Interviewer: What surface does the binder cover?

Designer: Mostly a stretch of beta strands on a bacterial DUF3224 domain-containing protein, with exposed hydrophobic side chains and neighbouring charged loops.

Interviewer: The target sequence is: MSKTISGSFEVKLQPLESSAQDPLMGRMSIDKSFTGPLEGSSKGEMLTARTAVDSTAGYVAIEKFSGILEGKKGGFVLQHFGIMSGGNNRLILEVLPDSGTDELMGISGKMEIKRDRGHHYDFHYDLI

The starting minibinder, 64 residues long, is: NELSEEKKEELKELMKEVMEEMKENAKEIMKKAKEKGESAKEIIRKIIQMIFAYAILVKLQYKP

The predicted pose of the binder on its target:
């Protein structure tokens, strides 16, 4: 039974040491705090890249959530993929299959994030 | 006109939010750099990295 829930989050990004040694590339830590039907925190990392074209950039990330989803306790992993390039913007956040723990074992889903007076999520998920 | 002024206000609020987030993040970067004895050049590089990361997120998350 698939469900869709919405809520808010706060995010902090902090630079980490990167082996690339390239000013157009970056590595960041992610710390998130979720509020709403998804309540808890996540930790992860983000890799970024820019080009000589100011409107072109991309990132990938992996973060691990821990907390409560609609009353169920556990965790899961989200993977991020984002590209912006001349109107071909793509942003994908998906639950890594088999990453669910405790009451969230068997979770699958995808998340949309948007910015409208803060950070907001729409989380579309299934539990077996 | 009202549409132009309304859009201006939306963009002002967005930029204020982004600036506040980056400001808080930059304070943390500077605090950690002080603890590690990092140079001003290293601090500036880290702040620039953070600014670009937030710019990517804003562009991918904002719906006009």
């Amino acid at each position: 039974m698939s469900k869709t829930i919405s809520g808010s989050f706060e995010v902090k990004l902090q630079p980490l040491e990167s082996s690339a040694q390239d000013p157009l590339m970056g590595r960041m830590s992610i710390d998130k705090s979720f509020t709403g039907p998804l309540e808890g925190s996540s930790k992860g990392e983000m890799l970024t890249a820019r080009t000589a074209v100011d409107s072109t950039a991309g990132y990938v990330a992996i973060e691990k959530f821990s907390g409560i989803l609609e009353g169920k306790k556990g965790g899961f992993v989200l993977q991020h993929f984002g590209i912006m390039s001349g109107g071909n913007n793509r942003l994908i956040l998906e639950v890594l299959p088999d990453s669910g723990t405790d009451e969230l074992m068997g979770i699958s889903g995808k998340m949309e994030i948007k910015r409208d007076r803060g950070h907001h999520y729409d989380f579309h998920y299934d539990l077996i | 006109n009202e549409l132009s002024e309304e859009k201006k206000e939306e963009l002002k609020e967005l930029m204020k939010e982004v600036m506040e987030e980056m400001k808080e993040n930059a304070k943390e970067i500077m605090k950690k750099a002080k603890e590690k004895g990092e140079s001003a050049k290293e601090i500036i590089r880290k702040i620039i990295q953070m600014i670009f990361a937030y710019a990517i997120l804003v562009k991918l998350q904002y719906k006009p």

How do they meet?

Designer: Every complex here is a computed model, so every binding outcome is a prediction, not a measurement. The binder's first helix makes largely polar contacts around target Q14 and R115. Its second lies across target M28, Y59 and M84.

Interviewer: What comes of swapping binder I to W at position 29, Q to F at 49 and K to M at 59?

Designer: The swaps are predicted to be tolerated, without gain, so the start remains the running best. W29 adds contact with target Q14 and F49 with target P23, while M59 stays against target M84. Binder E17 loses target R117 and G118, possibly offsetting those additions.

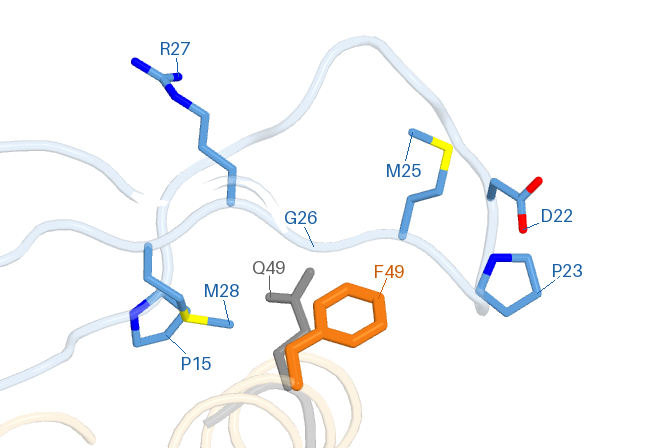
Q to F at position 49 is shown near target P23 and M28, with the old side chain gray, the new orange and target residues blue. Each close-up shows one of several predicted models, with close polar atoms joined by dashes; the text follows the consensus of the predictions, so the two can differ.

Interviewer: What about E to K at position 10, L to V at 14 and Q to T at 61?

Designer: This is predicted to be advantageous and becomes the running best. Position 10, previously without a steady partner, forms a salt bridge with target D116, and V14 touches target R117 as well as R115. T61 loses a hydrogen bond to target H119 but keeps the backbone pairing with R115. The new charge pair may help, though no swap is isolated.

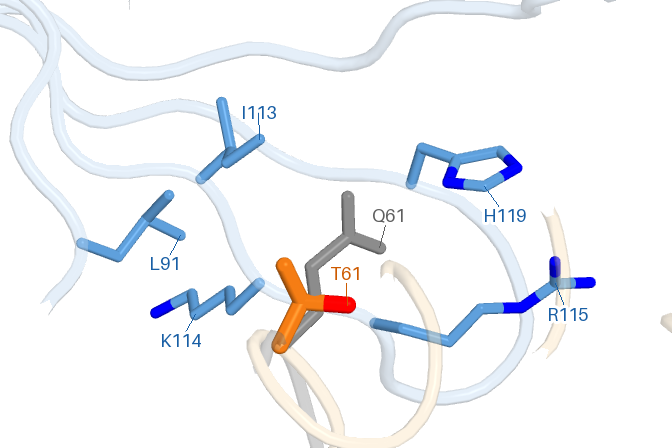
Q to T at position 61 is shown with target I113, K114, R115 and H119.

Interviewer: And V to Q at position 14, E to Y at 17 and F to Y at 52?

Designer: That is predicted to be severely damaging. Y17 still touches target R117 but loses glutamate's salt bridge to R115 and hydrogen bond to G118. Q14 bonds to the target's R115 backbone, and Y52 stays on target R50. Removing an acid beside two arginines is a plausible cost.

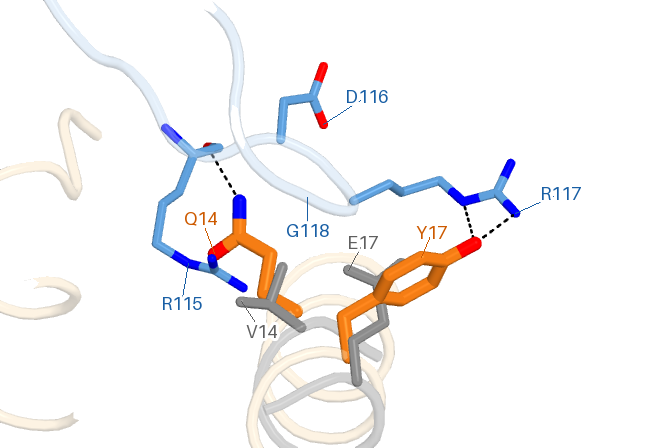
E to Y at position 17 and V to Q at 14 appear beside target R115 through G118.

Interviewer: How about E to N at position 13, E to V at 21 and N to Y at 25?

Designer: These are predicted to be damaging. N13 gives up a salt bridge to target R117, and V21 loses target R115 and H119. Y25 lies against target K12 and L13, apparently too little to replace the charge pairs.

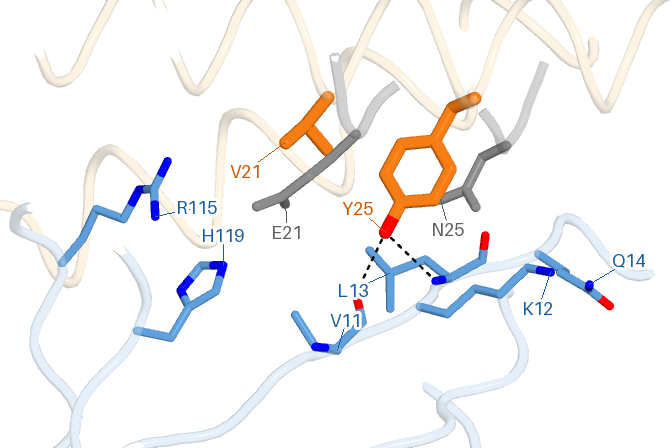
N to Y at position 25 and E to V at 21 appear with target K12, L13, R115 and H119.

Interviewer: What follows from E to L at position 13 and I to L at 56?

Designer: The pair is predicted to be advantageous and joins the running best. Binder L13 trades the salt bridge for packing against target R117, whose side chain has a nonpolar stem. Position 56 moves from target T48 and A57 to G58, Y59 and M84. Leucine branches farther from the backbone than isoleucine, which may suit that patch.

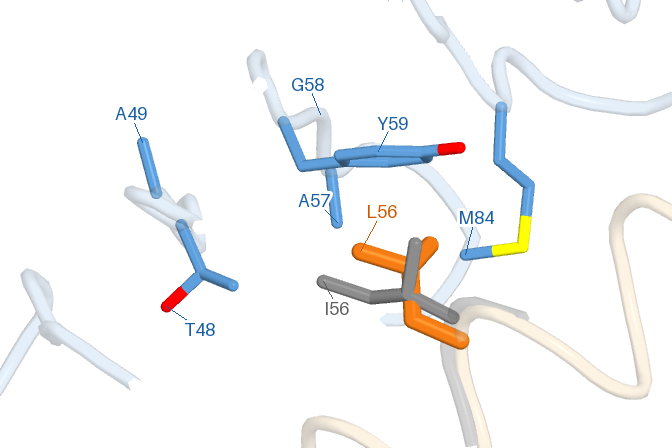
I to L at position 56 is shown among target T48, A57, G58, Y59 and M84.

Interviewer: And Y to H at position 54 with K to R at 59?

Designer: They are predicted to be tolerated, leaving the running best unchanged. H54 still touches target L13 but loses tyrosine's hydrogen bond to its backbone. R59 keeps target M84 and adds a salt bridge and hydrogen bond to target D54, while binder N25 loses its bonds to target Q14. Gains and losses may cancel.

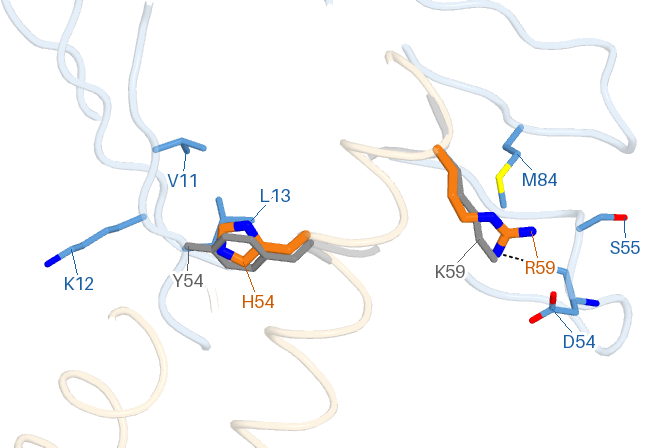
K to R at position 59 and Y to H at 54 appear with target L13, D54 and M84.

Interviewer: What of L to N at position 13, E to F at 17 and I to T at 29?

Designer: The combination is predicted to be damaging. N13 lets go of target R117, and F17 rests on target G118 without either arginine salt bridge. T29 adds a hydrogen bond to target Q14, which seems not to compensate.

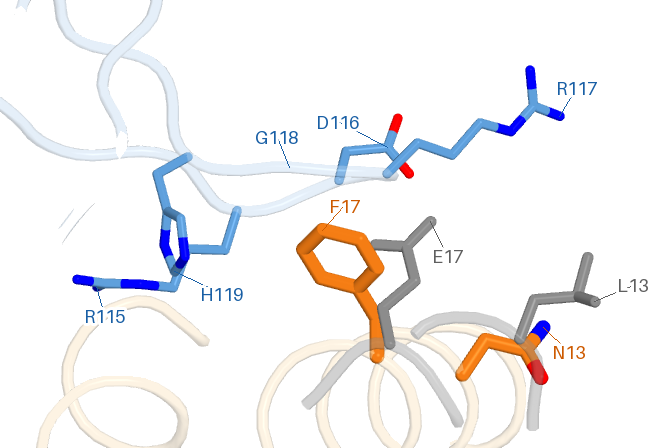
E to F at position 17 and L to N at 13 appear beside target R115, R117 and G118.

Interviewer: How does E to T at position 21 fare with M to I at 50?

Designer: This design is predicted to be strongly damaging. T21 loses the salt bridge to target R115, and position 50 shifts from target M28 to P15. Binder N25 and E28 also lose contacts with target Q14, so the harm may spread beyond the swapped residues.

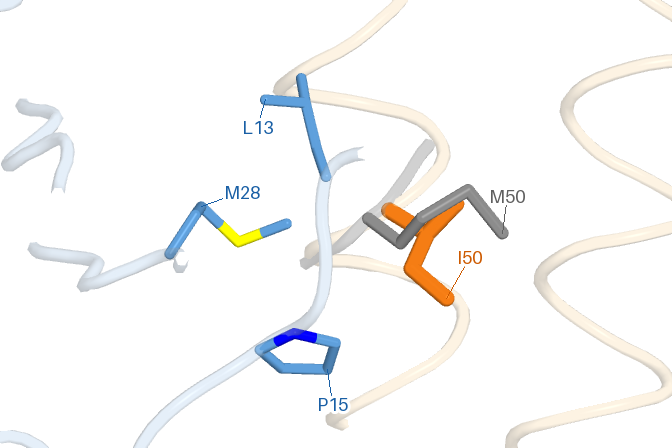
M to I at position 50 is shown with target L13, P15 and M28.

Interviewer: And N to D at position 25, F to R at 52 and K to R at 59?

Designer: Together they are predicted to be damaging. D25 gains packing against target K12 and L13, and R59 a backbone hydrogen bond to target N89. However, R52 loses phenylalanine's contacts with target T48 and A57 and puts positive charge beside target R50, a likely repulsion.

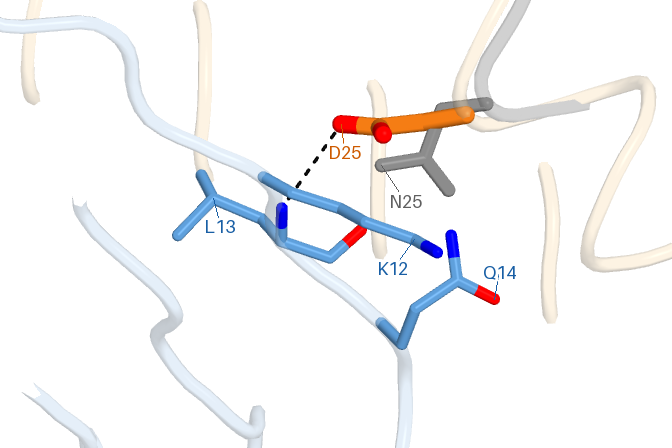
N to D at position 25 is shown with target K12, L13 and Q14.

Interviewer: What about N to D at position 25, Y to H at 54 and K to R at 59?

Designer: This set is predicted to be advantageous and gives the new running best. H54 stays on target L13, and R59 again pairs with target D54. D25 adds packing against target K12 and L13 while keeping its hydrogen bonds. Since the other two swaps were merely tolerated together, aspartate makes the difference in this setting, perhaps helped by the positive charge of target K12.

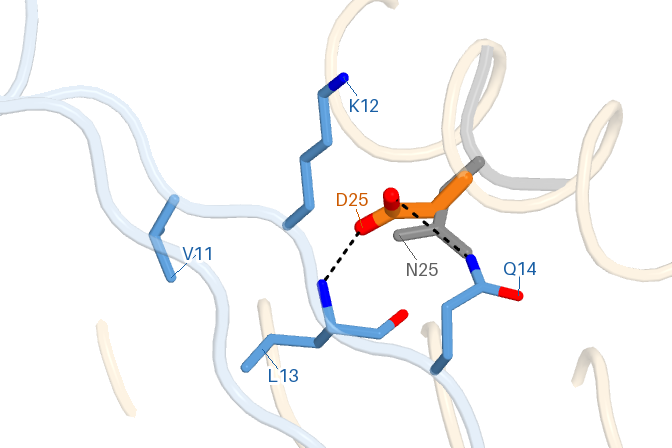
N to D at position 25 appears beside target V11 through Q14.

Interviewer: What happens with L to I at position 13, D to N at 25 and L to M at 56?

Designer: Those swaps are predicted to be damaging. I13 still touches target R117, but N25 keeps only its bond to the target's L13 backbone, and M56 loses target M84. Either loss could contribute.

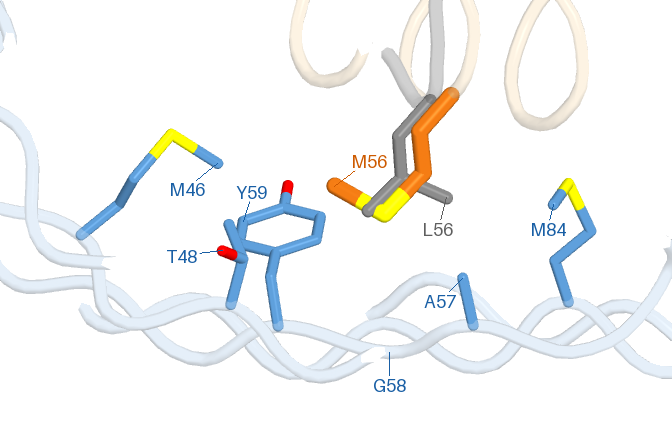
L to M at position 56 is shown among target A57, G58, Y59 and M84.

Interviewer: And E to V at position 28, Q to E at 49 and L to I at 56?

Designer: The predicted effect is damaging. V28 stays on target Q14, but E49 only grazes target M28, and I56 exchanges target G58 for T48. A charge at 49 may be poorly suited to its methionine neighbours.

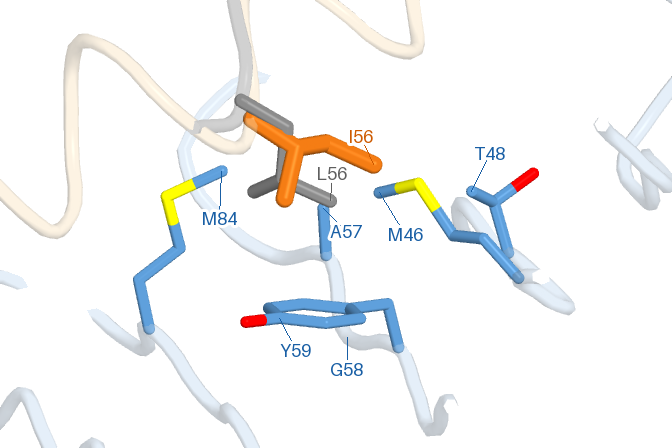
L to I at position 56 is shown among target T48, G58, Y59 and M84.

Interviewer: How about E to N at position 17 with L to Y at 60?

Designer: That pair is predicted to be severely damaging, and the binder shifts on the target. N17 has no lasting contact, forfeiting both salt bridges. Y60 meets target R115 instead of Y59, M84, N89 and L91. Its ring may be too large for the space leucine fills.

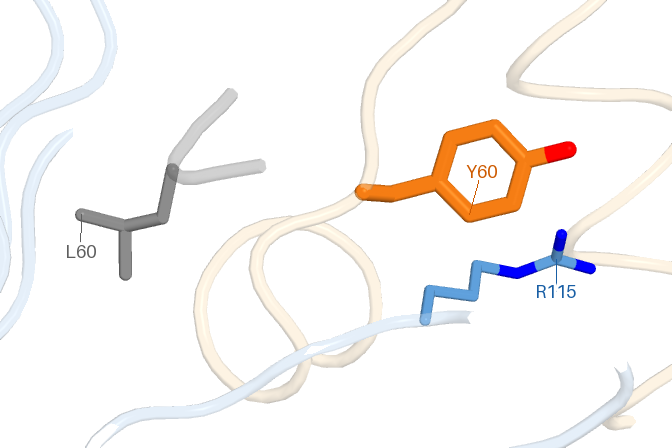
L to Y at position 60 appears near target R115, with the old binder overlaid on the new pose.

Interviewer: What of E to N at position 28, E to N at 42 and H to M at 54?

Designer: These are predicted to be very damaging. N28 loses target Q14, N42 removes a like charge near target E17, and M54 stays on target L13. Binder K10 and L13 lose target D116 and R117, but the contacts at the swapped positions do not explain so large a drop.

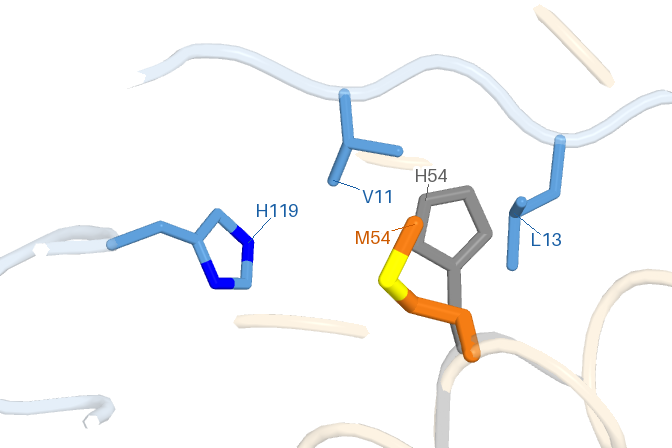
H to M at position 54 is shown with target V11, L13 and H119.

Interviewer: And F to Y at position 52 with H to L at 54?

Designer: The prediction is that they are strongly damaging. Y52 gives up target T48 for D54 and M84, while L54 still touches target L13. Contacts from the first helix to target D116 and R117 drop away, though the local changes offer no clear reason.

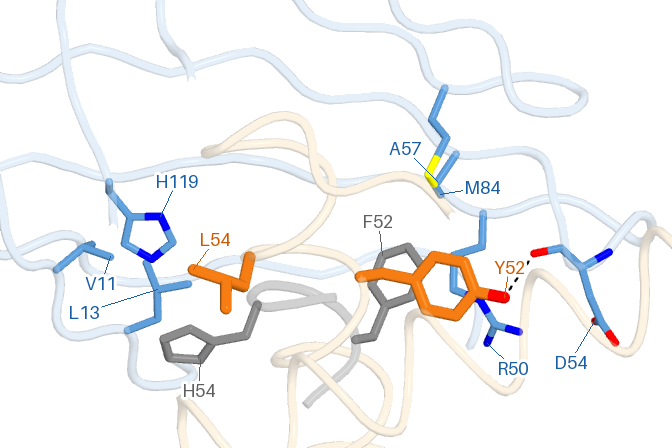
F to Y at position 52 and H to L at 54 appear with target L13, R50, D54 and M84.

Interviewer: What comes of D to E at position 25, Q to E at 49 and T to E at 61?

Designer: This is predicted to be highly damaging. E25 loses a hydrogen bond to target Q14, and E49 only brushes target M28. E61 retains the backbone pairing with target R115 but moves its side-chain bond to H119. Stripping water from the added acids may cost more than their contacts return.

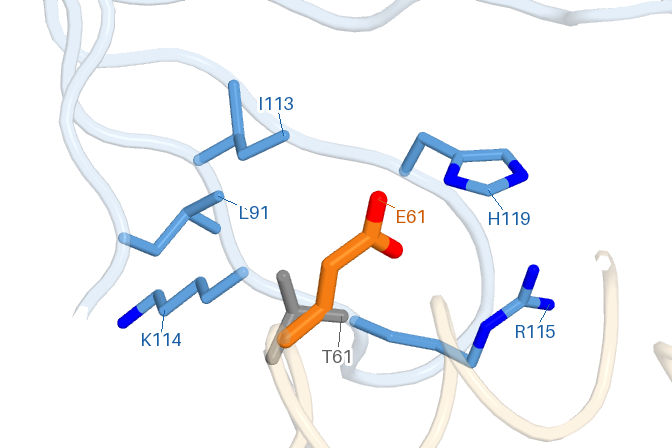
T to E at position 61 is shown with target I113, R115 and H119.

Interviewer: Which design is best overall?

Designer: The one carrying K10, L13, V14, D25, H54, L56, R59 and T61. It is predicted to bind far better than the start, with a confidently modelled interface.

Its sequence is: NELSEEKKEKLKLVMKEVMEEMKEDAKEIMKKAKEKGESAKEIIRKIIQMIFAHALLVRLTYKP

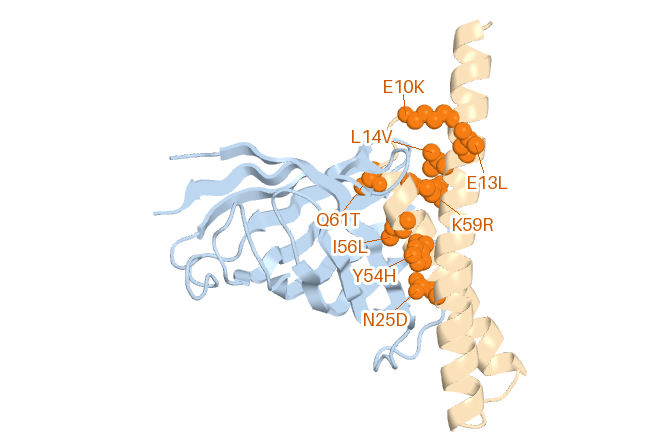
The whole final complex shows the target in pale blue, the binder in pale orange and side chains that differ from the start as orange spheres.

Interviewer: So what does this target want from a binder?

Designer: The predictions favor a hydrophobic face on the second helix: M50 against target M28, F52 against target T48, R50 and A57, and leucines at 56 and 60 against target Y59 and M84. Around it they favor matched charges, with K10 facing target D116, E17 and E21 facing target R115, and R59 facing target D54. Binder L13 offers a nonpolar side chain to target R117, while the short, polar D25 and T61 hydrogen-bond to the target's backbone.

They disfavor designs that remove the acids at 17 or 21, put an acid at 49, replace F52 with arginine or tyrosine, change H54 to methionine or leucine, or put tyrosine at 60. Those swaps all come with others, so each warning is an inference.